The target was the bacterial hydrogenase assembly protein HypC.

Target sequence: MCQAIPGEVLAITPNSQPLVGRVDFRGMVREICLDCVPDVAIGEFVIVHAGFAISKMDKEEAKKTLELFDILDSAS

Starting nanobody, numbered sequentially along the chain: QVQLVESGGGLVQAGGSLRLSCAASRRSLSLRSNAWFRQAPGKEREFVAKIDTSLGITTYGDSVKGRFTISRDKGKNTVYLQMDSLKPEDTAVYYCAASYFGPYSNGAGEFDYWGQGTQVTVSS

In silico complex, binder last:
Amino acid sequence: MCQAIPGEVLAITPNSQPLVGRVDFRGMVREICLDCVPDVAIGEFVIVHAGFAISKMDKEEAKKTLELFDILDSAS
Amino acid sequence: QVQLVESGGGLVQAGGSLRLSCAASRRSLSLRSNAWFRQAPGKEREFVAKIDTSLGITTYGDSVKGRFTISRDKGKNTVYLQMDSLKPEDTAVYYCAASYFGPYSNGAGEFDYWGQGTQVTVSS
Repeated sequence: MCQAIPGEVLAITPNSQPLVGRVDFRGMVREICLDCVPDVAIGEFVIVHAGFAISKMDKEEAKKTLELFDILDSAS
Repeated sequence: QVQLVESGGGLVQAGGSLRLSCAASRRSLSLRSNAWFRQAPGKEREFVAKIDTSLGITTYGDSVKGRFTISRDKGKNTVYLQMDSLKPEDTAVYYCAASYFGPYSNGAGEFDYWGQGTQVTVSS
């Protein structure tokens, strides 16, 4: 029941092999391989497994998931 | 829904300084961006400043660049607007705003959540 944190694509490295981008996960920015989602654009959300973006995620679903993580953080 | 509350407004003479605060109703670590807008009577809402909470990149409207500074307190759910060298034309209601998405423009439509506003009045 642990949900993957949606990642927002902030930047895509031009001409990279493999295709890589910088992806934000609730304030943590990581370099992610984008080869499995080569049509992804800056501002779109992805699901990541083992350093690879495996699929795109709908923005409204990502927002709901991110809100849930904020709610589940301890009150205070 | 997260709620935003501005504070720190007031009356100040030209050349003075004020610091506005925007507090969120709960921890909002997932918010990607925060911004300040302002609206003077009879005018359209104007972009003032924004901060990308993940990258710390700040952007300012031309009329305030060099005089205003946006910042955030990591983990405290608070965003600040330091306003220095205030002018009578800075008189407005100042609104804070937030979004779960990176704003890719300075438009008000990029932001999902808004505060009620705080009045800043700069006397000549």

All structures and binding outcomes reported here were computed, not measured.

The first design, F101G, was predicted to bind more tightly than the starting nanobody. In CDR3, F101 had packed against target F45, K59 and K63, whereas glycine only grazed the target. Binder R26 gained a contact with target S74. Removing the ring may have let the binder settle more favorably, and this design became the current lead.

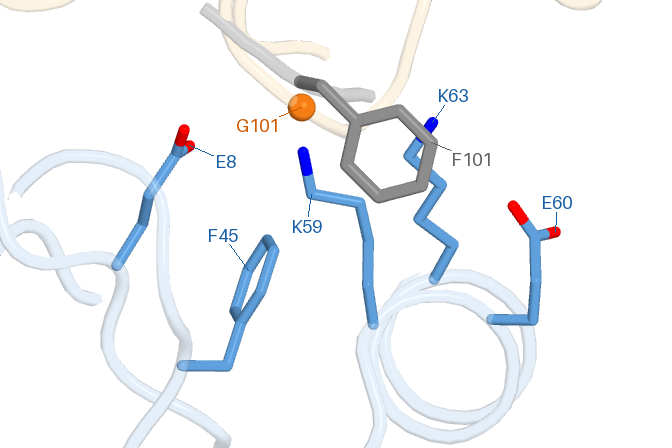
F101G near target E8, F45, K59, E60 and K63, with the old side chain in gray, the new one in orange and target residues in blue. Here and below, any dashes link polar atoms that lie close in one sampled model; only those that persist from model to model count as bonds in the text.

With L29I/S54V, predicted engagement of the target intensified. In CDR1, position 29 exchanged a backbone hydrogen bond to target D70 for packing against target R26. In CDR2, valine still lay against target D24 but lacked serine's hydrogen bond, and binder L55 lost contact with target L10. These contacts did not readily explain the gain, and both substitutions were carried forward.

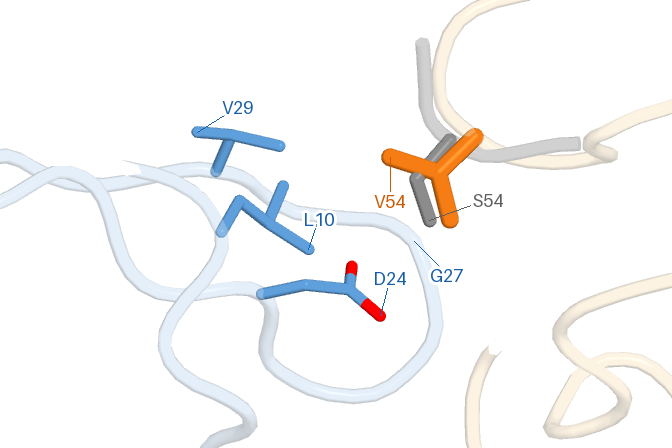
S54V near target L10, D24, G27 and V29.

R27F/G102R was a much weaker predicted hit than the current lead. CDR1 position 27 stayed peripheral, and CDR3 position 102 kept its backbone hydrogen bond to target E8. Binder Y104 gained a hydrogen bond to the backbone of target G43, while binder I29 lost its packing on target R26. Such modest changes left the size of the drop unexplained.

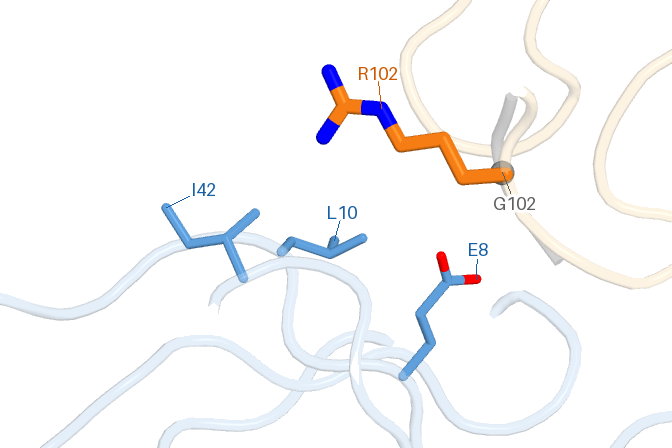
G102R near target E8, L10 and I42.

Under V54K, predicted affinity fell sharply. Like valine, lysine packed against target D24, but it formed no salt bridge despite the opposite charges. Binder S30 also lost its hydrogen bond to the backbone of target L66. A long, charged side chain apparently suited this site less well than a compact one.

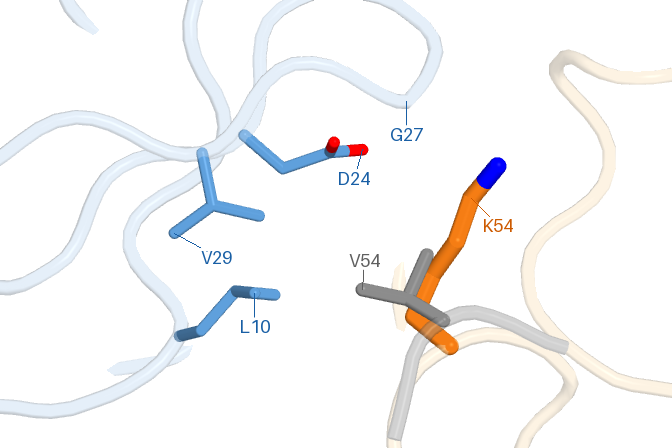
V54K near target L10, D24, G27 and V29.

According to the model, R26Y/R32L greatly decreased binding. In the current lead, these CDR1 arginines formed salt bridges, R26 with target E67 and R32 with target E8, and binder R26 also packed against target I71 and S74. The variant could not be placed reliably on the target. Lost charge pairing was a plausible cause, although the two effects were not separable.

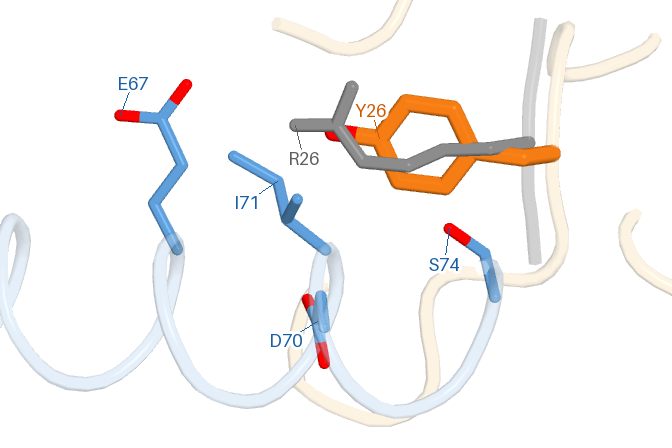
R26Y near target E67, D70, I71 and S74.

Y100R was predicted to lower affinity substantially. In CDR3, Y100 lay against the target's helical residues K63, L66 and E67 and hydrogen-bonded to D70. Arginine yielded no dependable complex, even with acidic partners nearby. This single substitution suggested that the helix favored a flat ring with a polar tip over a flexible positive side chain.

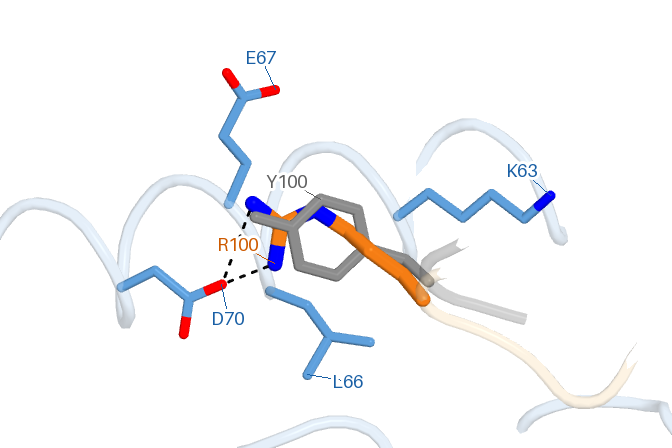
Y100R near target K63, L66, E67 and D70.

The R32A/D112M design was modelled as far looser than the current lead, and its binding position was uncertain. Alanine removed the charge that paired with target E8, and methionine removed the CDR3 carboxylate that paired with target K63. Either loss, or both, could have been responsible.

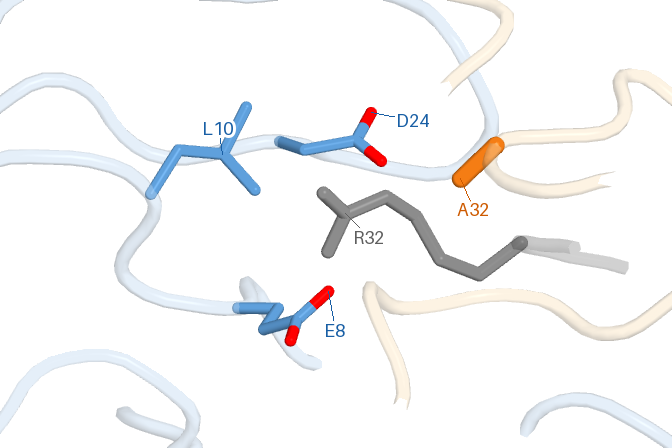
R32A near target E8, L10 and D24.

Computed engagement waned markedly with V54W/G101W, which gave no reliable binding arrangement. V54 had rested against target D24, and G101 had lightly touched target E8, F45 and K63. Two bulky indoles may have crowded sites that had accommodated small residues.

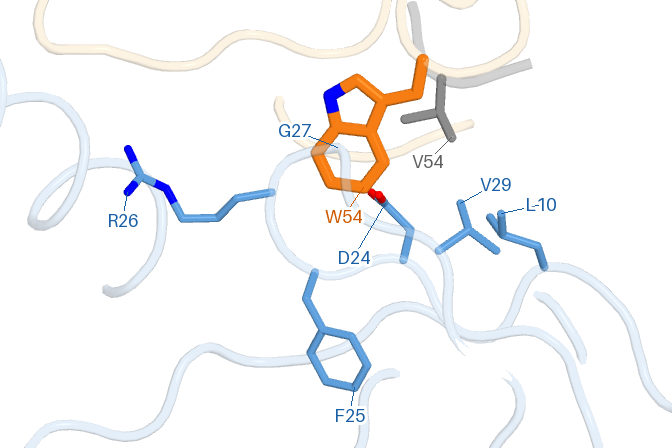
V54W, with the variant overlaid on the current lead's pose, near target L10, D24, F25, R26, G27 and V29.

Y113I was a comparable predicted hit to the current lead. The CDR3 tyrosine had hydrogen-bonded to target E67, whereas isoleucine made no persistent contact. Binder Y100 lost its hydrogen bond to target D70, and the backbone of binder I29 gained one. The Y113 bond therefore appeared dispensable, but the substitution was not retained.

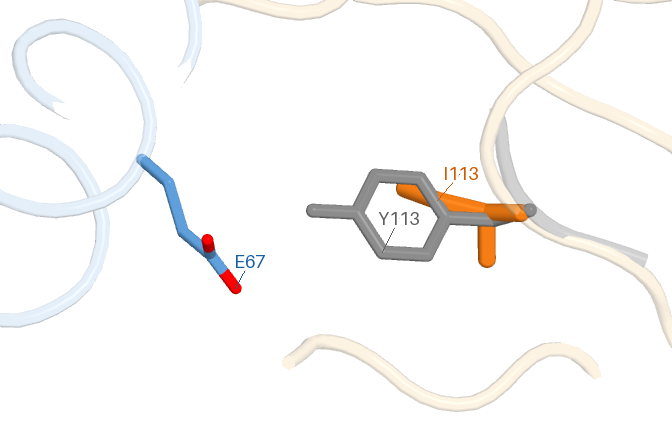
Y113I near target E67.

Under I29L/Y104K, predicted affinity held steady. Position 29 traded packing on target R26 for its former backbone hydrogen bond to target D70. In CDR3, Y104 had hydrogen-bonded to target E8 and packed against I42 and G43, whereas lysine lost these contacts and approached the like-charged target K59. New packing of binder Y100 on D70 may have helped compensate. The current lead was kept.

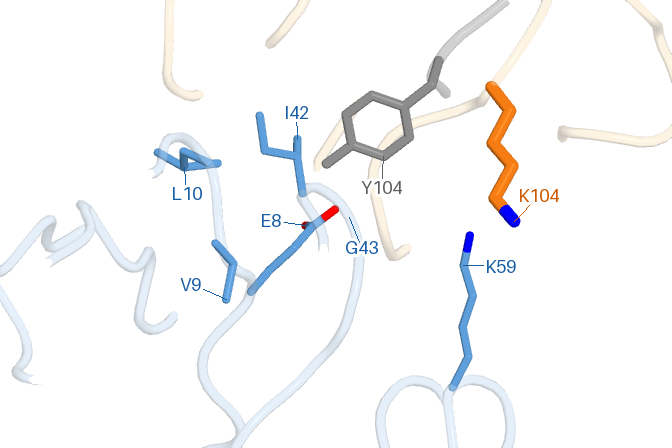
Y104K near target E8, V9, L10, I42, G43 and K59.

In the model, Y100P/D112N strongly decreased binding and left the complex poorly defined. Proline offered neither tyrosine's broad surface nor its hydroxyl to the target helix, and neutral asparagine could not keep the salt bridge to target K63. The result fitted an important role for Y100 without isolating it.

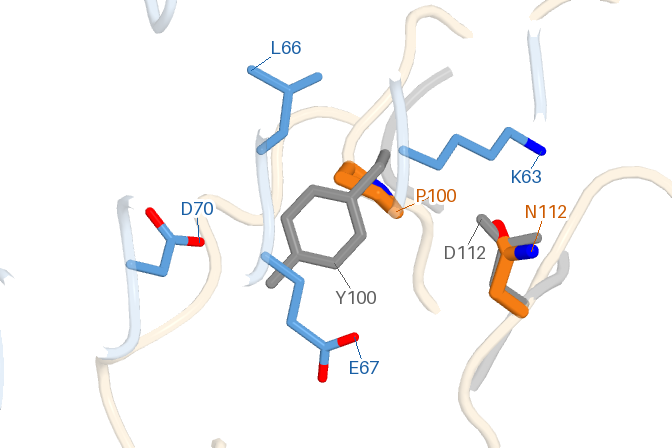
Y100P/D112N, with the variant overlaid on the current lead's pose, near target K63, L66, E67 and D70.

The reversion G101F was predicted to lower affinity. Phenylalanine again packed against target F45 and K59, where glycine had made only glancing contact with the target. As in the first design, more packing at this position did not mean better predicted binding, possibly because the ring constrained the loop. Glycine was retained.

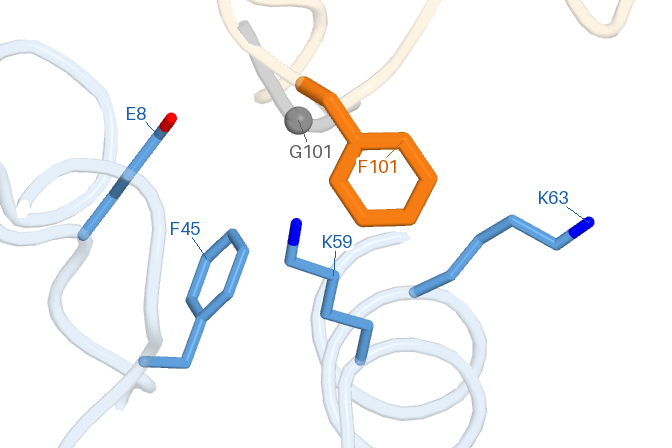
G101F near target E8, F45, K59 and K63.

Y100R/G102R was expected to bind far more loosely than the current lead, and no trustworthy pose emerged. It removed the ring lying along the target helix and enlarged the residue whose backbone bonded to target E8. Y100R alone had already been strongly unfavorable, so the contribution of G102R was unknown.

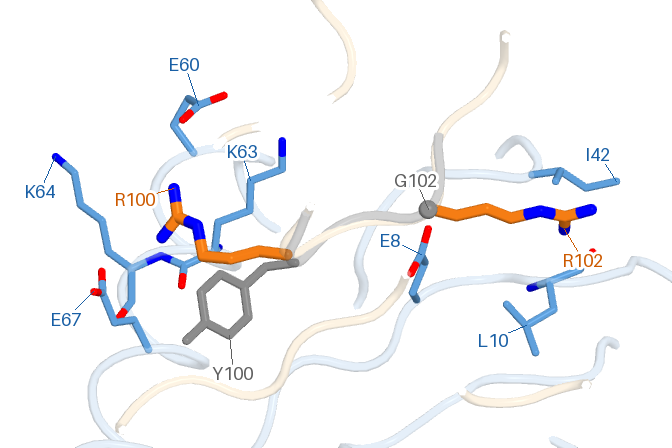
Y100R/G102R, with the variant overlaid on the current lead's pose, near target E8, L10, I42, E60, K63, K64 and E67.

With S30Y/Y100E, modelled engagement dropped steeply and the binder's placement was unresolved. In CDR1, S30 had hydrogen-bonded to target R26, D70 and the backbone of L66, an arrangement a larger residue was unlikely to reproduce. Glutamate at position 100 replaced the ring with a negative charge near target E67 and D70, which might alone have explained the decline.

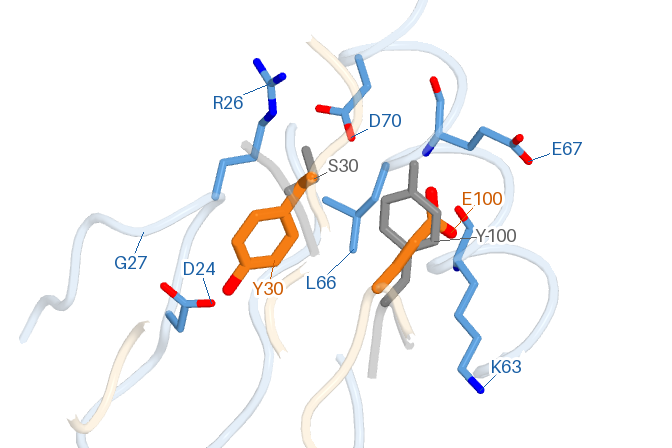
S30Y/Y100E, with the variant overlaid on the current lead's pose, near target D24, R26, G27, K63, L66, E67 and D70.

I29F/R32K was a far weaker predicted hit and lacked a well-defined pose. Binder I29 had packed against target R26, and binder R32 had paired with target E8. Lysine preserved the charge but not arginine's reach or hydrogen-bonding geometry. That difference, or the added bulk at position 29, may have disturbed the fit.

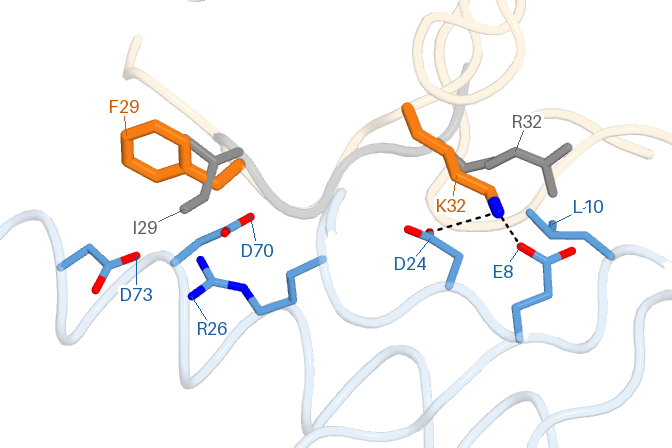
I29F/R32K near target E8, L10, D24, R26, D70 and D73.

Under R26L/S30Y, predicted affinity rose sharply. Leucine gave up the salt bridge to target E67 but packed against target D70, I71 and S74. Y30 lost serine's side-chain hydrogen bonds, kept the backbone bond to D70 and packed against target R26, which binder I29 no longer contacted. Framework V2 now touched target E67, while binder S28 packed against target D73 and formed a backbone hydrogen bond to S74. CDR1 appeared to have reseated along the helix, although neither substitution could be credited alone. This design became the current lead, suggesting that Y100E had driven the earlier loss with S30Y.

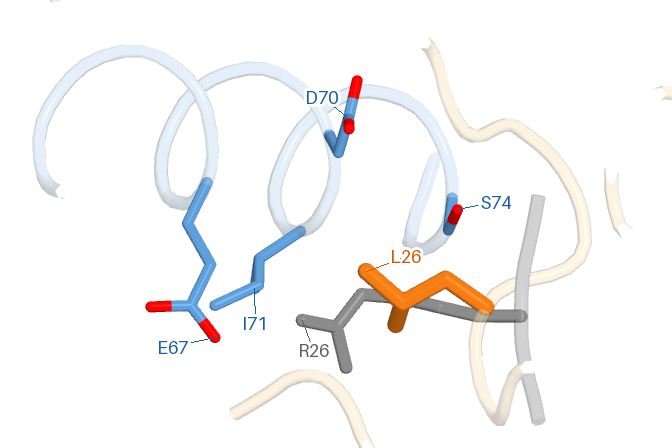
R26L near target E67, D70, I71 and S74.

According to the model, Y30K/Y100K greatly decreased binding, with no reliable placement on the target. Both packing rings were removed, and the lysines would have brought positive charge near target R26 and K63. Lost packing and repulsion were both plausible causes, and the current lead was kept.

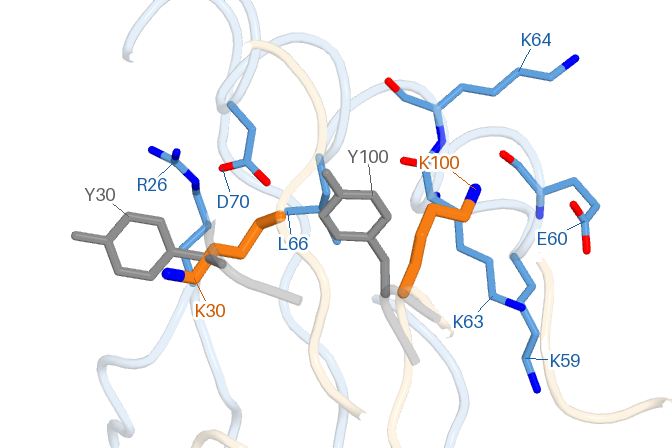
Y30K/Y100K, with the variant overlaid on the current lead's pose, near target R26, K59, E60, K63, K64, L66 and D70.

The best design overall carried R26L/L29I/S30Y/S54V/F101G. It was predicted to bind far better than the starting nanobody, with a confidently modelled interface.

Final sequence: QVQLVESGGGLVQAGGSLRLSCAASLRSIYLRSNAWFRQAPGKEREFVAKIDTVLGITTYGDSVKGRFTISRDKGKNTVYLQMDSLKPEDTAVYYCAASYGGPYSNGAGEFDYWGQGTQVTVSS

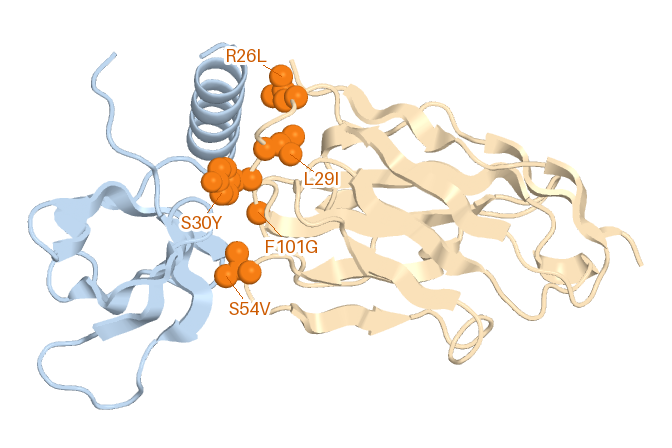
The final complex, with the target in pale blue, the binder in pale orange and side chains that differ from the start as orange spheres.

Overall, the predictions favored a binder that packed along the target's helical surface from K63 to S74 while also engaging strand residue E8. Binder Y100 had the clearest support, presenting a ring to target K63, L66 and E67 and a hydroxyl to D70. Every design replacing it fared much worse. In CDR1, the favored pair was leucine at position 26, against target I71, and tyrosine at position 30, against target R26. Binder positions 101 and 54 favored glycine and compact valine, respectively.

The predictions also supported keeping binder R32 and G102 for target E8, and binder D112 for target K63, although these were only changed alongside other substitutions. Binder Y104 and Y113 appeared more tolerant. The changes to avoid were replacement of Y100, large rings at position 101, lysine at position 54, and positive charge added merely because acidic target residues lay nearby.